Mutating a minibinder against molybdopterin synthase catalytic subunit 2

The target was molybdopterin synthase catalytic subunit 2 from Mycobacterium tuberculosis.

Target sequence: MTQVLRAALTDQPIFLAEHEELVSHRSAGAIVGFVGMIRDRDGGRGVLRLEYSAHPSAAQVLADLVAEVAEESSGVRAVAASHRIGVLQVGEAALVAAVAADHRRAAFGTCAHLVETIKARLPVWKHQFFEDGTDEWVGSV

Starting binder sequence: GYRIILKEIDGKFSFKVESDYPDVYIREVKVEEVINDDDGKPELKYTLIINDPYNPLSDVFYLYDNDDN

Co-folded model of the target and the binder:
Amino acid sequence: MTQVLRAALTDQPIFLAEHEELVSHRSAGAIVGFVGMIRDRDGGRGVLRLEYSAHPSAAQVLADLVAEVAEESSGVRAVAASHRIGVLQVGEAALVAAVAADHRRAAFGTCAHLVETIKARLPVWKHQFFEDGTDEWVGSV
Amino acid sequence: GYRIILKEIDGKFSFKVESDYPDVYIREVKVEEVINDDDGKPELKYTLIINDPYNPLSDVFYLYDNDDN
Repeated sequence: MTQVLRAALTDQPIFLAEHEELVSHRSAGAIVGFVGMIRDRDGGRGVLRLEYSAHPSAAQVLADLVAEVAEESSGVRAVAASHRIGVLQVGEAALVAAVAADHRRAAFGTCAHLVETIKARLPVWKHQFFEDGTDEWVGSV
Repeated sequence: GYRIILKEIDGKFSFKVESDYPDVYIREVKVEEVINDDDGKPELKYTLIINDPYNPLSDVFYLYDNDDN
């Protein structure tokens, strides 16, 4: 049974190494980590910051999504994920995830799936600000 | 969105990106040997750097591979 060791929406800094350590186990054949960090450039424009806002349900949705991925998994020992909200500077992590599994294929497949699921379904909005004074809502309909 | 698939053929494995967009791809795969903290034995560490111009984030995957199967 896959353990969910963290599924946290937070306005505090998040760190991949902490999540990798959390899922570590001496009998795991593989550990996969993921980090998505604020880029310093986008489309030729210098980036100042990215602001995340979240639907009131987002913390529960994150927990439900991580649990769903964990339940669907096979050969996976543990998963952990955190998503940051609020104001993020360049170089700060917006999303981190870690997966420990018996074998490399399961660890990687589950981590990649977890990240894609969170990106597709977590109800957050992204407001990107540029050094030239412009701003854009990312992925808004 | 994109998916990353691990492929293994004849004991060698590689990574593939599946995306609707041809400009989403793996920009770089780094491989290095590191020491596993739990048993002091060597293991491989892969770092995958993703190019995704539709994503405001720089995405990186890390694989610590100690799989003997």

Nothing here was measured experimentally; both the structures and the binding effects were computational predictions.

The first design, p.Asp59Glu + p.Asp67Glu, had far lower predicted affinity than the starting binder, the initial baseline. Asp59, on the binder's fifth strand, had formed a salt bridge with target Lys119, while binder Asp67, in the following loop, had engaged target Gly29, His103 and Arg104. Both mutations kept the charge and added length. The complex could not be modelled reliably, so contacts could not explain the drop.

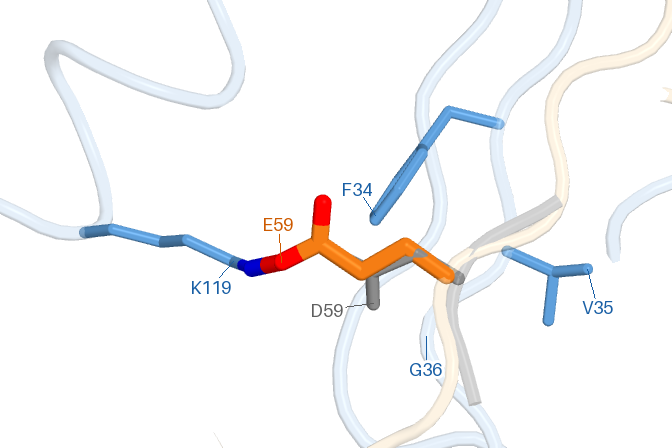
p.Asp59Glu near target Phe34 and Lys119, with the old side chain gray, the new one orange and target residues blue. Only one of the repeated predictions is pictured each time, with dashes for its possible hydrogen bonds; only those that persist from model to model count as bonds in the text.

Swapping in p.Phe13Pro was predicted to make a stronger binder. This second-strand position rested against target Arg104 before and after, but that arginine now also hydrogen-bonded to the backbone of binder Gly11 and touched binder Leu63. Proline restricts the backbone and may have helped position the neighboring loop. This design became the baseline.

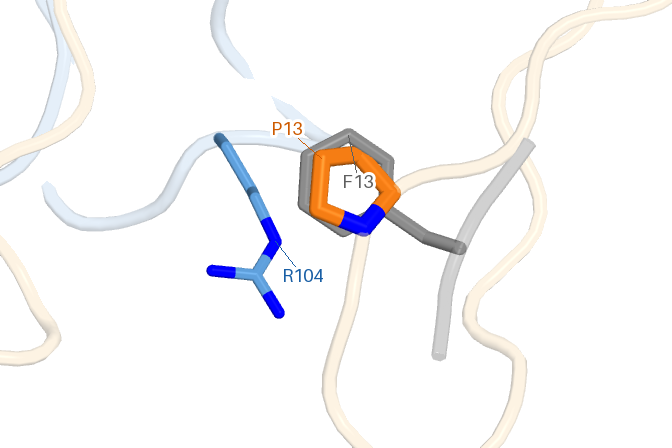
p.Phe13Pro beside target Arg104.

The p.Asp38Leu + p.Asp59Glu design was predicted to bind about as tightly as the baseline and was not kept. Binder loop residue 38 went from grazing target His25 and Arg26 to lying against both and Ser24, although the recently gained Arg104 contacts disappeared. Binder Glu59 preserved the contacts with target Phe34 and Lys119, which suggested that p.Asp67Glu had been the larger problem earlier.

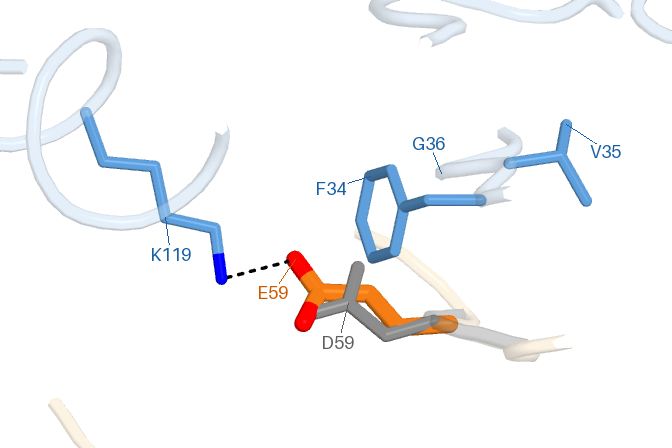
p.Asp59Glu with target Phe34, Val35, Gly36 and Lys119.

For p.Ile4Met + p.Asp59Met, computed affinity was far below the baseline. On the binder's first strand, Met4 kept target Phe108 and added Ala112. Binder Met59 still touched target Phe34 and Lys119 but, being neutral, made no salt bridge. That was a plausible cost, though the pair also separated binder Phe61 from target Phe108, and neither mutation was tried alone.

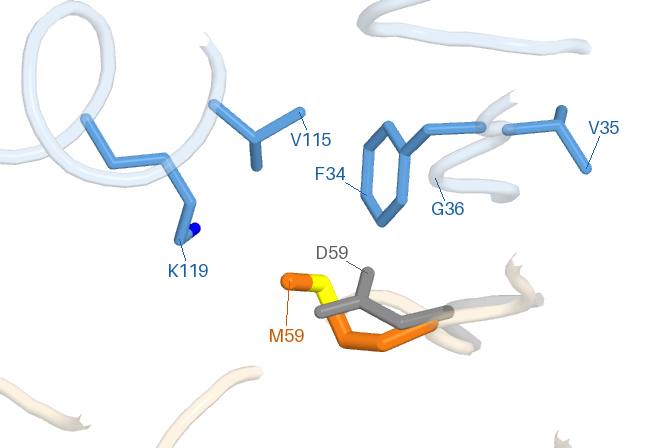
p.Asp59Met near target Phe34, Val115 and Lys119.

Introducing p.Ser58Gly left a weaker binder in the prediction. This fifth-strand position kept its backbone hydrogen bond to target Met37 but stopped touching Arg39. Glycine is flexible and a poor strand former, so it may have loosened the segment that paired with the target.

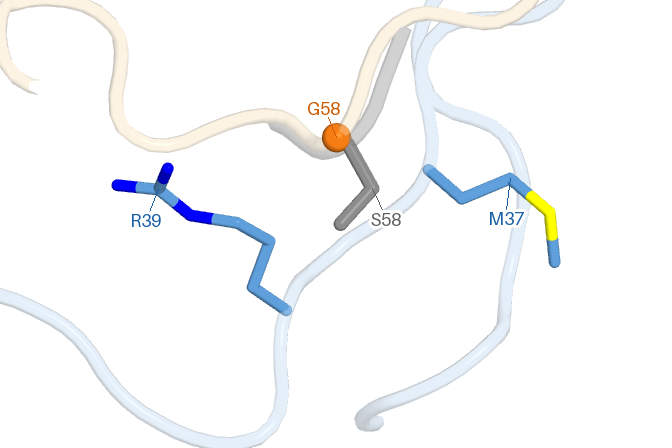
p.Ser58Gly beside target Met37 and Arg39.

The p.Asp52Tyr + p.Asn55Tyr design was expected to bind far less tightly than the baseline. Both binder loop positions retained backbone hydrogen bonds to target Arg39. The first tyrosine added a hydrogen bond to target Val141, and the second leaned on target Lys119 and Lys126. Binder Gly11 and Leu63 lost target Arg104, but similar losses had come without penalty before, so the contacts did not explain so large a fall.

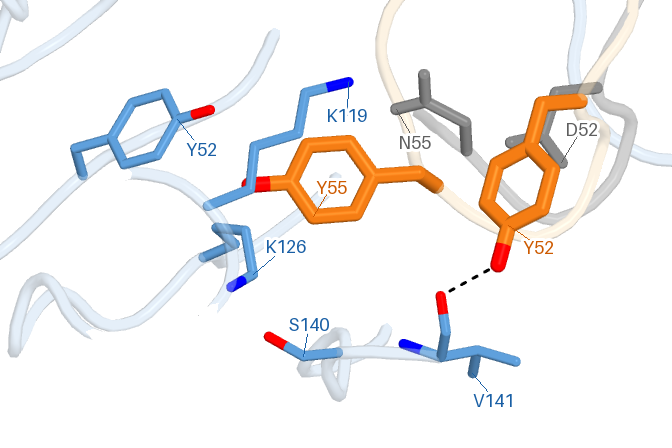
p.Asp52Tyr + p.Asn55Tyr near target Lys119, Lys126 and Val141.

With p.Tyr2Gln + p.Leu6Ile, modelled affinity was far lower than the baseline, and the binder docked differently. Its residue 2, near the N-terminus, had only brushed the target and now paired with the backbone of target Gly29 and Ile31. Its first-strand residue 6 left target Arg104 to pair with Gly33 and Val35. These had been the fifth strand's partners, so the new bonds probably reflected a poorer alternative arrangement.

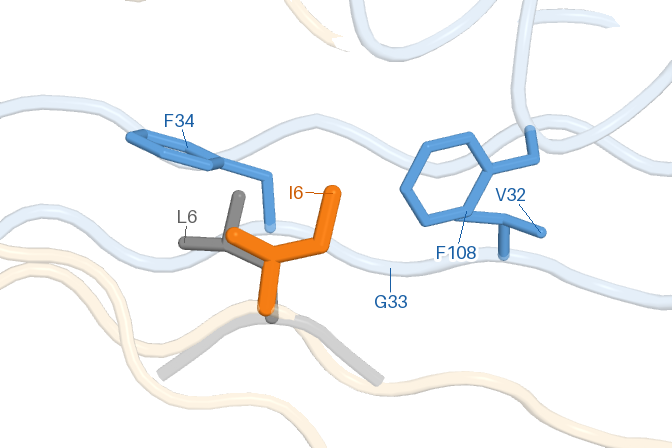
p.Leu6Ile near target Val32, Gly33, Phe34 and Phe108, with the old binder overlaid on the new pose.

Swapping in p.Ile4Trp + p.Leu57Val was predicted to weaken binding. Binder Trp4 stayed on target Phe108 and also reached Glu116. On the binder's fifth strand, Leu57 had nestled against target Gly36, Met37, Ile38 and Ala94, whereas the shorter valine missed Ile38 and Ala94. Underfilling that hydrophobic spot was a likely cause, though the bulky tryptophan could have contributed.

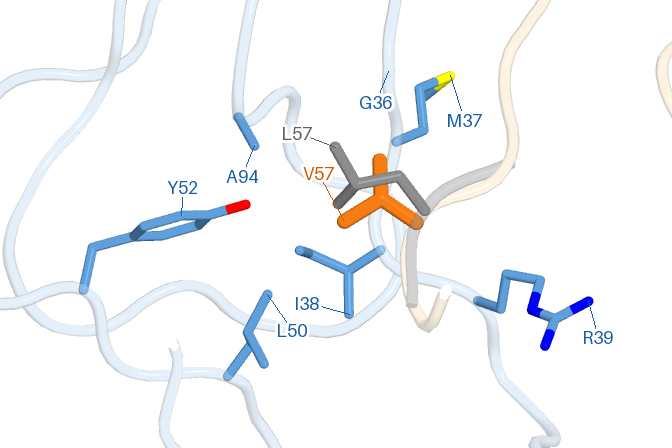
p.Leu57Val among target Gly36, Met37, Ile38 and Ala94.

The p.Pro13Asp + p.Ser58Met design was computed to bind less tightly than the baseline. Binder Asp13 replaced simple packing with salt bridges to target Arg104 and Arg105, and binder Met58 added packing against target Met37. However, binder Glu8 and Gly11 lost their bonds to target Arg104, and binder Leu6 came off target Phe108. The new charge may have competed with existing interactions.

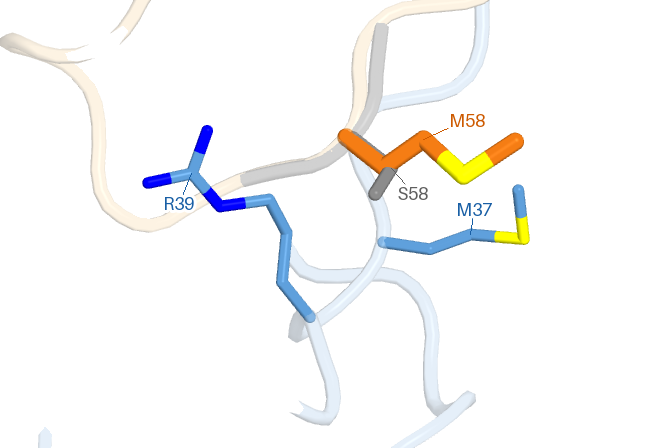
p.Ser58Met beside target Met37 and Arg39.

For p.Pro56Asp, predicted affinity was lower than the baseline. In the loop entering the binder's fifth strand, Pro56 had made a backbone hydrogen bond with target Arg39 and touched Val138. Aspartate kept Val138 and gained a salt bridge to target Lys126, but lost the backbone bond. The loop shape set by proline seemed to matter more than the added charge pair.

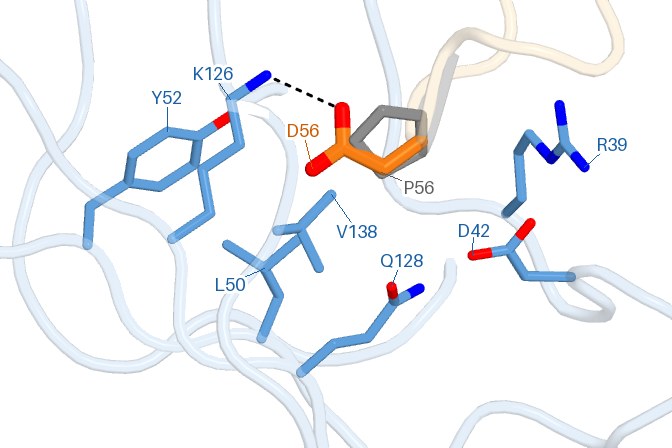
p.Pro56Asp near target Arg39, Leu50, Lys126 and Val138.

Introducing p.Ser58His + p.Val60Ile gave a roughly equal binder in the prediction, so the baseline stayed. These fifth-strand positions kept their backbone hydrogen bonds to target Met37 and Val35, respectively, and the histidine lay against Met37 instead of Arg39. Both seemed to work mainly through the backbone, leaving some freedom in the side chains.

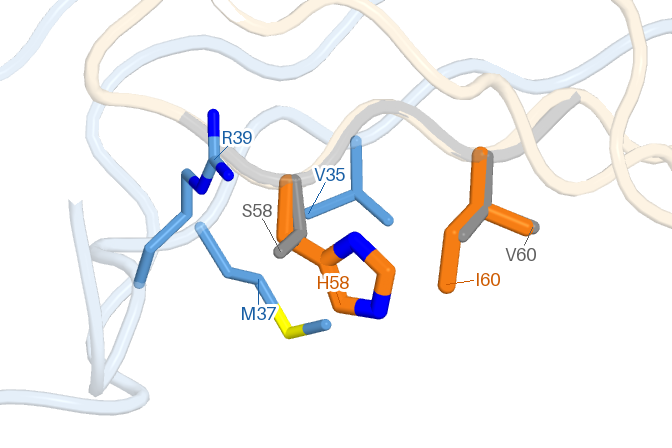
p.Ser58His + p.Val60Ile alongside target Val35, Met37 and Arg39.

The p.Pro13Phe + p.Phe61Tyr design was predicted to bind about as tightly as the baseline and was set aside. On the binder's fifth strand, Tyr61 occupied the same patch as phenylalanine, formed by target Phe34, Phe108, Cys111 and Ala112. Binder Phe13 still touched target Arg104, while binder Glu8 and Gly11 let go of it. Tyrosine may have offset the loss of proline, but it was never tested alone.

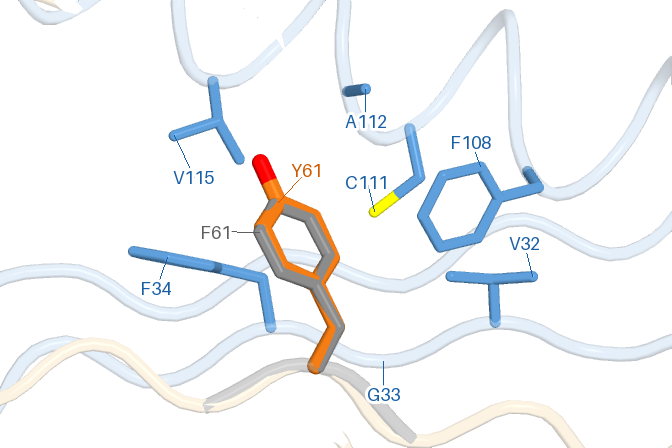
p.Phe61Tyr among target Phe34, Phe108, Cys111 and Ala112.

With p.Pro13Gln + p.Pro56Lys, computed affinity fell far below the baseline. The binder's prolines had contacted target Arg104 from position 13, and target Arg39 and Val138 from position 56. No dependable docked structure emerged. Extra flexibility, or a lysine repelled by nearby basic target residues, could only be guessed at as causes.

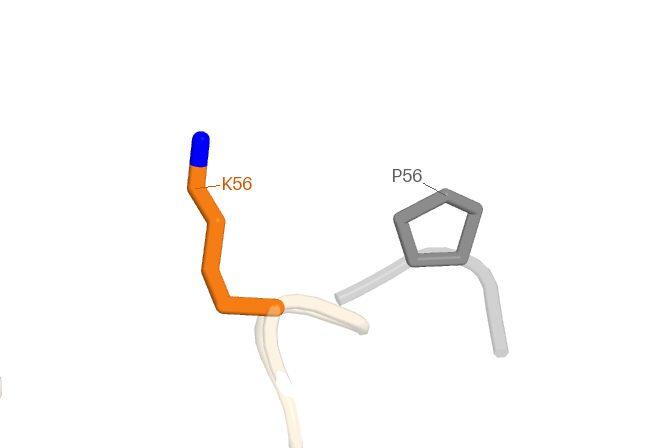
p.Pro56Lys with the old binder overlaid on the new pose and no target residue near enough to draw.

Swapping in p.Asp39Thr + p.Leu63Met was predicted to make a slightly stronger binder. Binder loop residue 39, previously without a consistent partner, now touched target Arg26. On the fifth strand, binder Met63 kept target Val32 and Arg104 and extended to Phe108, plausibly because methionine is longer and more flexible than leucine. Either mutation could have helped, and both entered the baseline.

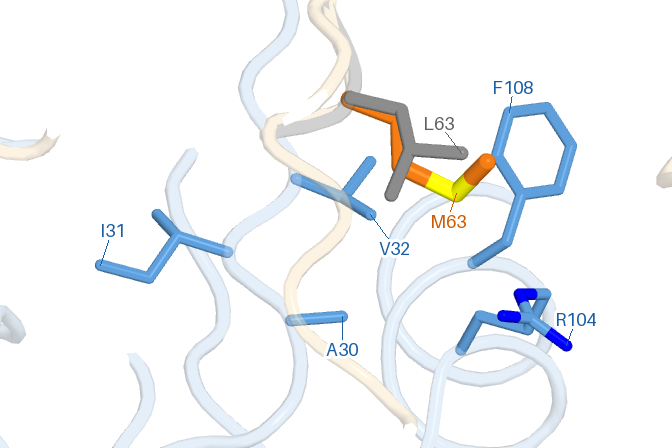
p.Leu63Met near target Val32, Arg104 and Phe108.

The p.Arg3Lys + p.Tyr64Lys design was expected to bind about as tightly as this new baseline and was not adopted. On the binder's first strand, Lys3 turned a contact with target Glu116 into a salt bridge, while binder Lys64 preserved the fifth strand's backbone bond to target Ile31. Binder Met63 lost target Phe108, so gains and losses may have cancelled.

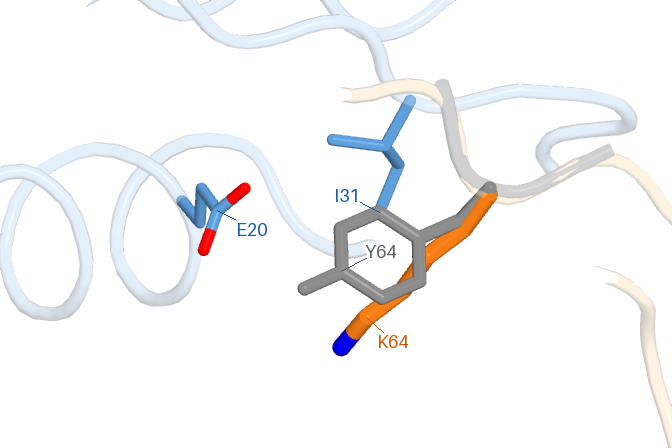
p.Tyr64Lys beside target Glu20 and Ile31.

For p.Leu6Met + p.Asp38Leu, predicted affinity was slightly higher than the baseline. Binder Met6 kept target Arg104 and Phe108 and added Arg105. Binder Leu38 retained the contacts aspartate had by then made with target Arg26 and spread onto Ser24 and His25. Broader packing may have helped, though neither mutation was isolated and p.Asp38Leu had earlier been part of a neutral pair. Both were kept.

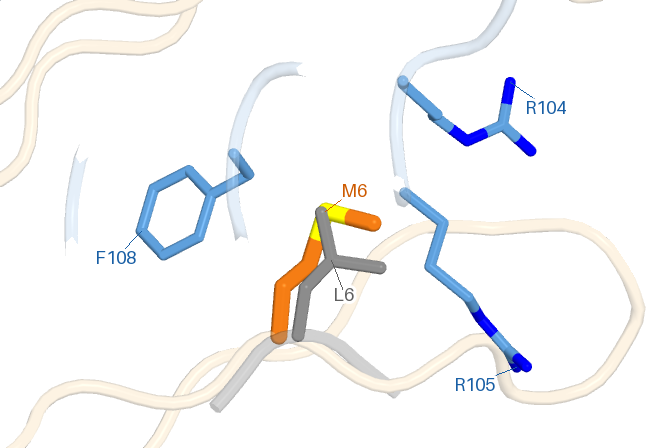
p.Leu6Met near target Arg104, Arg105 and Phe108.

The best design overall therefore carried p.Leu6Met + p.Phe13Pro + p.Asp38Leu + p.Asp39Thr + p.Leu63Met. It was predicted to bind far better than the starting binder, with a confidently modelled interface.

Final binder sequence: GYRIIMKEIDGKPSFKVESDYPDVYIREVKVEEVINDLTGKPELKYTLIINDPYNPLSDVFYMYDNDDN

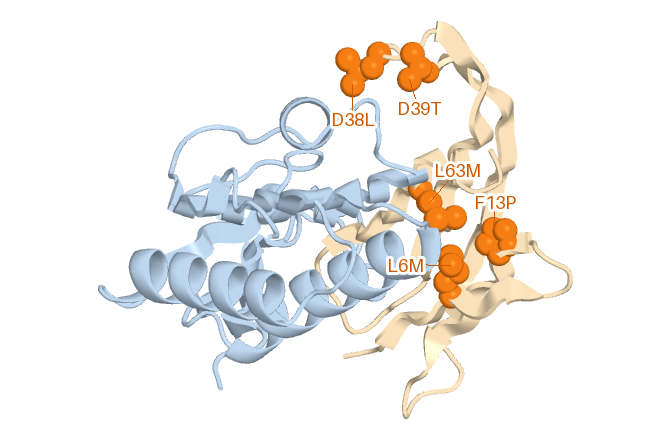
The final complex, with the target pale blue, the binder pale orange and side chains that differ from the start as orange spheres.

The predictions favored a binder whose residues 56 to 67 paired, backbone to backbone, along target Gly29 to Arg39. Within that binder segment, they favored proline at 56, leucine at 57, an acid at 59 facing target Lys119, an aromatic ring at 61, and aspartates retained at 65 and 67 beside target Arg104. Hydrophobic side chains at binder positions 4, 6, 15, 48, 61 and 63 covered target Phe108, with the methionines at 6 and 63 each arriving in a slightly improved pair. Proline at binder position 13 was the only mutation predicted to help on its own, while positions 58, 60 and 64 tolerated some variation.

The predictions argued against glycine at binder position 58 and against replacing the proline at 56. Less directly, because the evidence came from paired mutations, they disfavored shortening 57, neutralizing 59, lengthening 67 or putting tyrosines at both 52 and 55. Extra contacts alone were a poor guide, especially when they came at the expense of the existing strand pairing.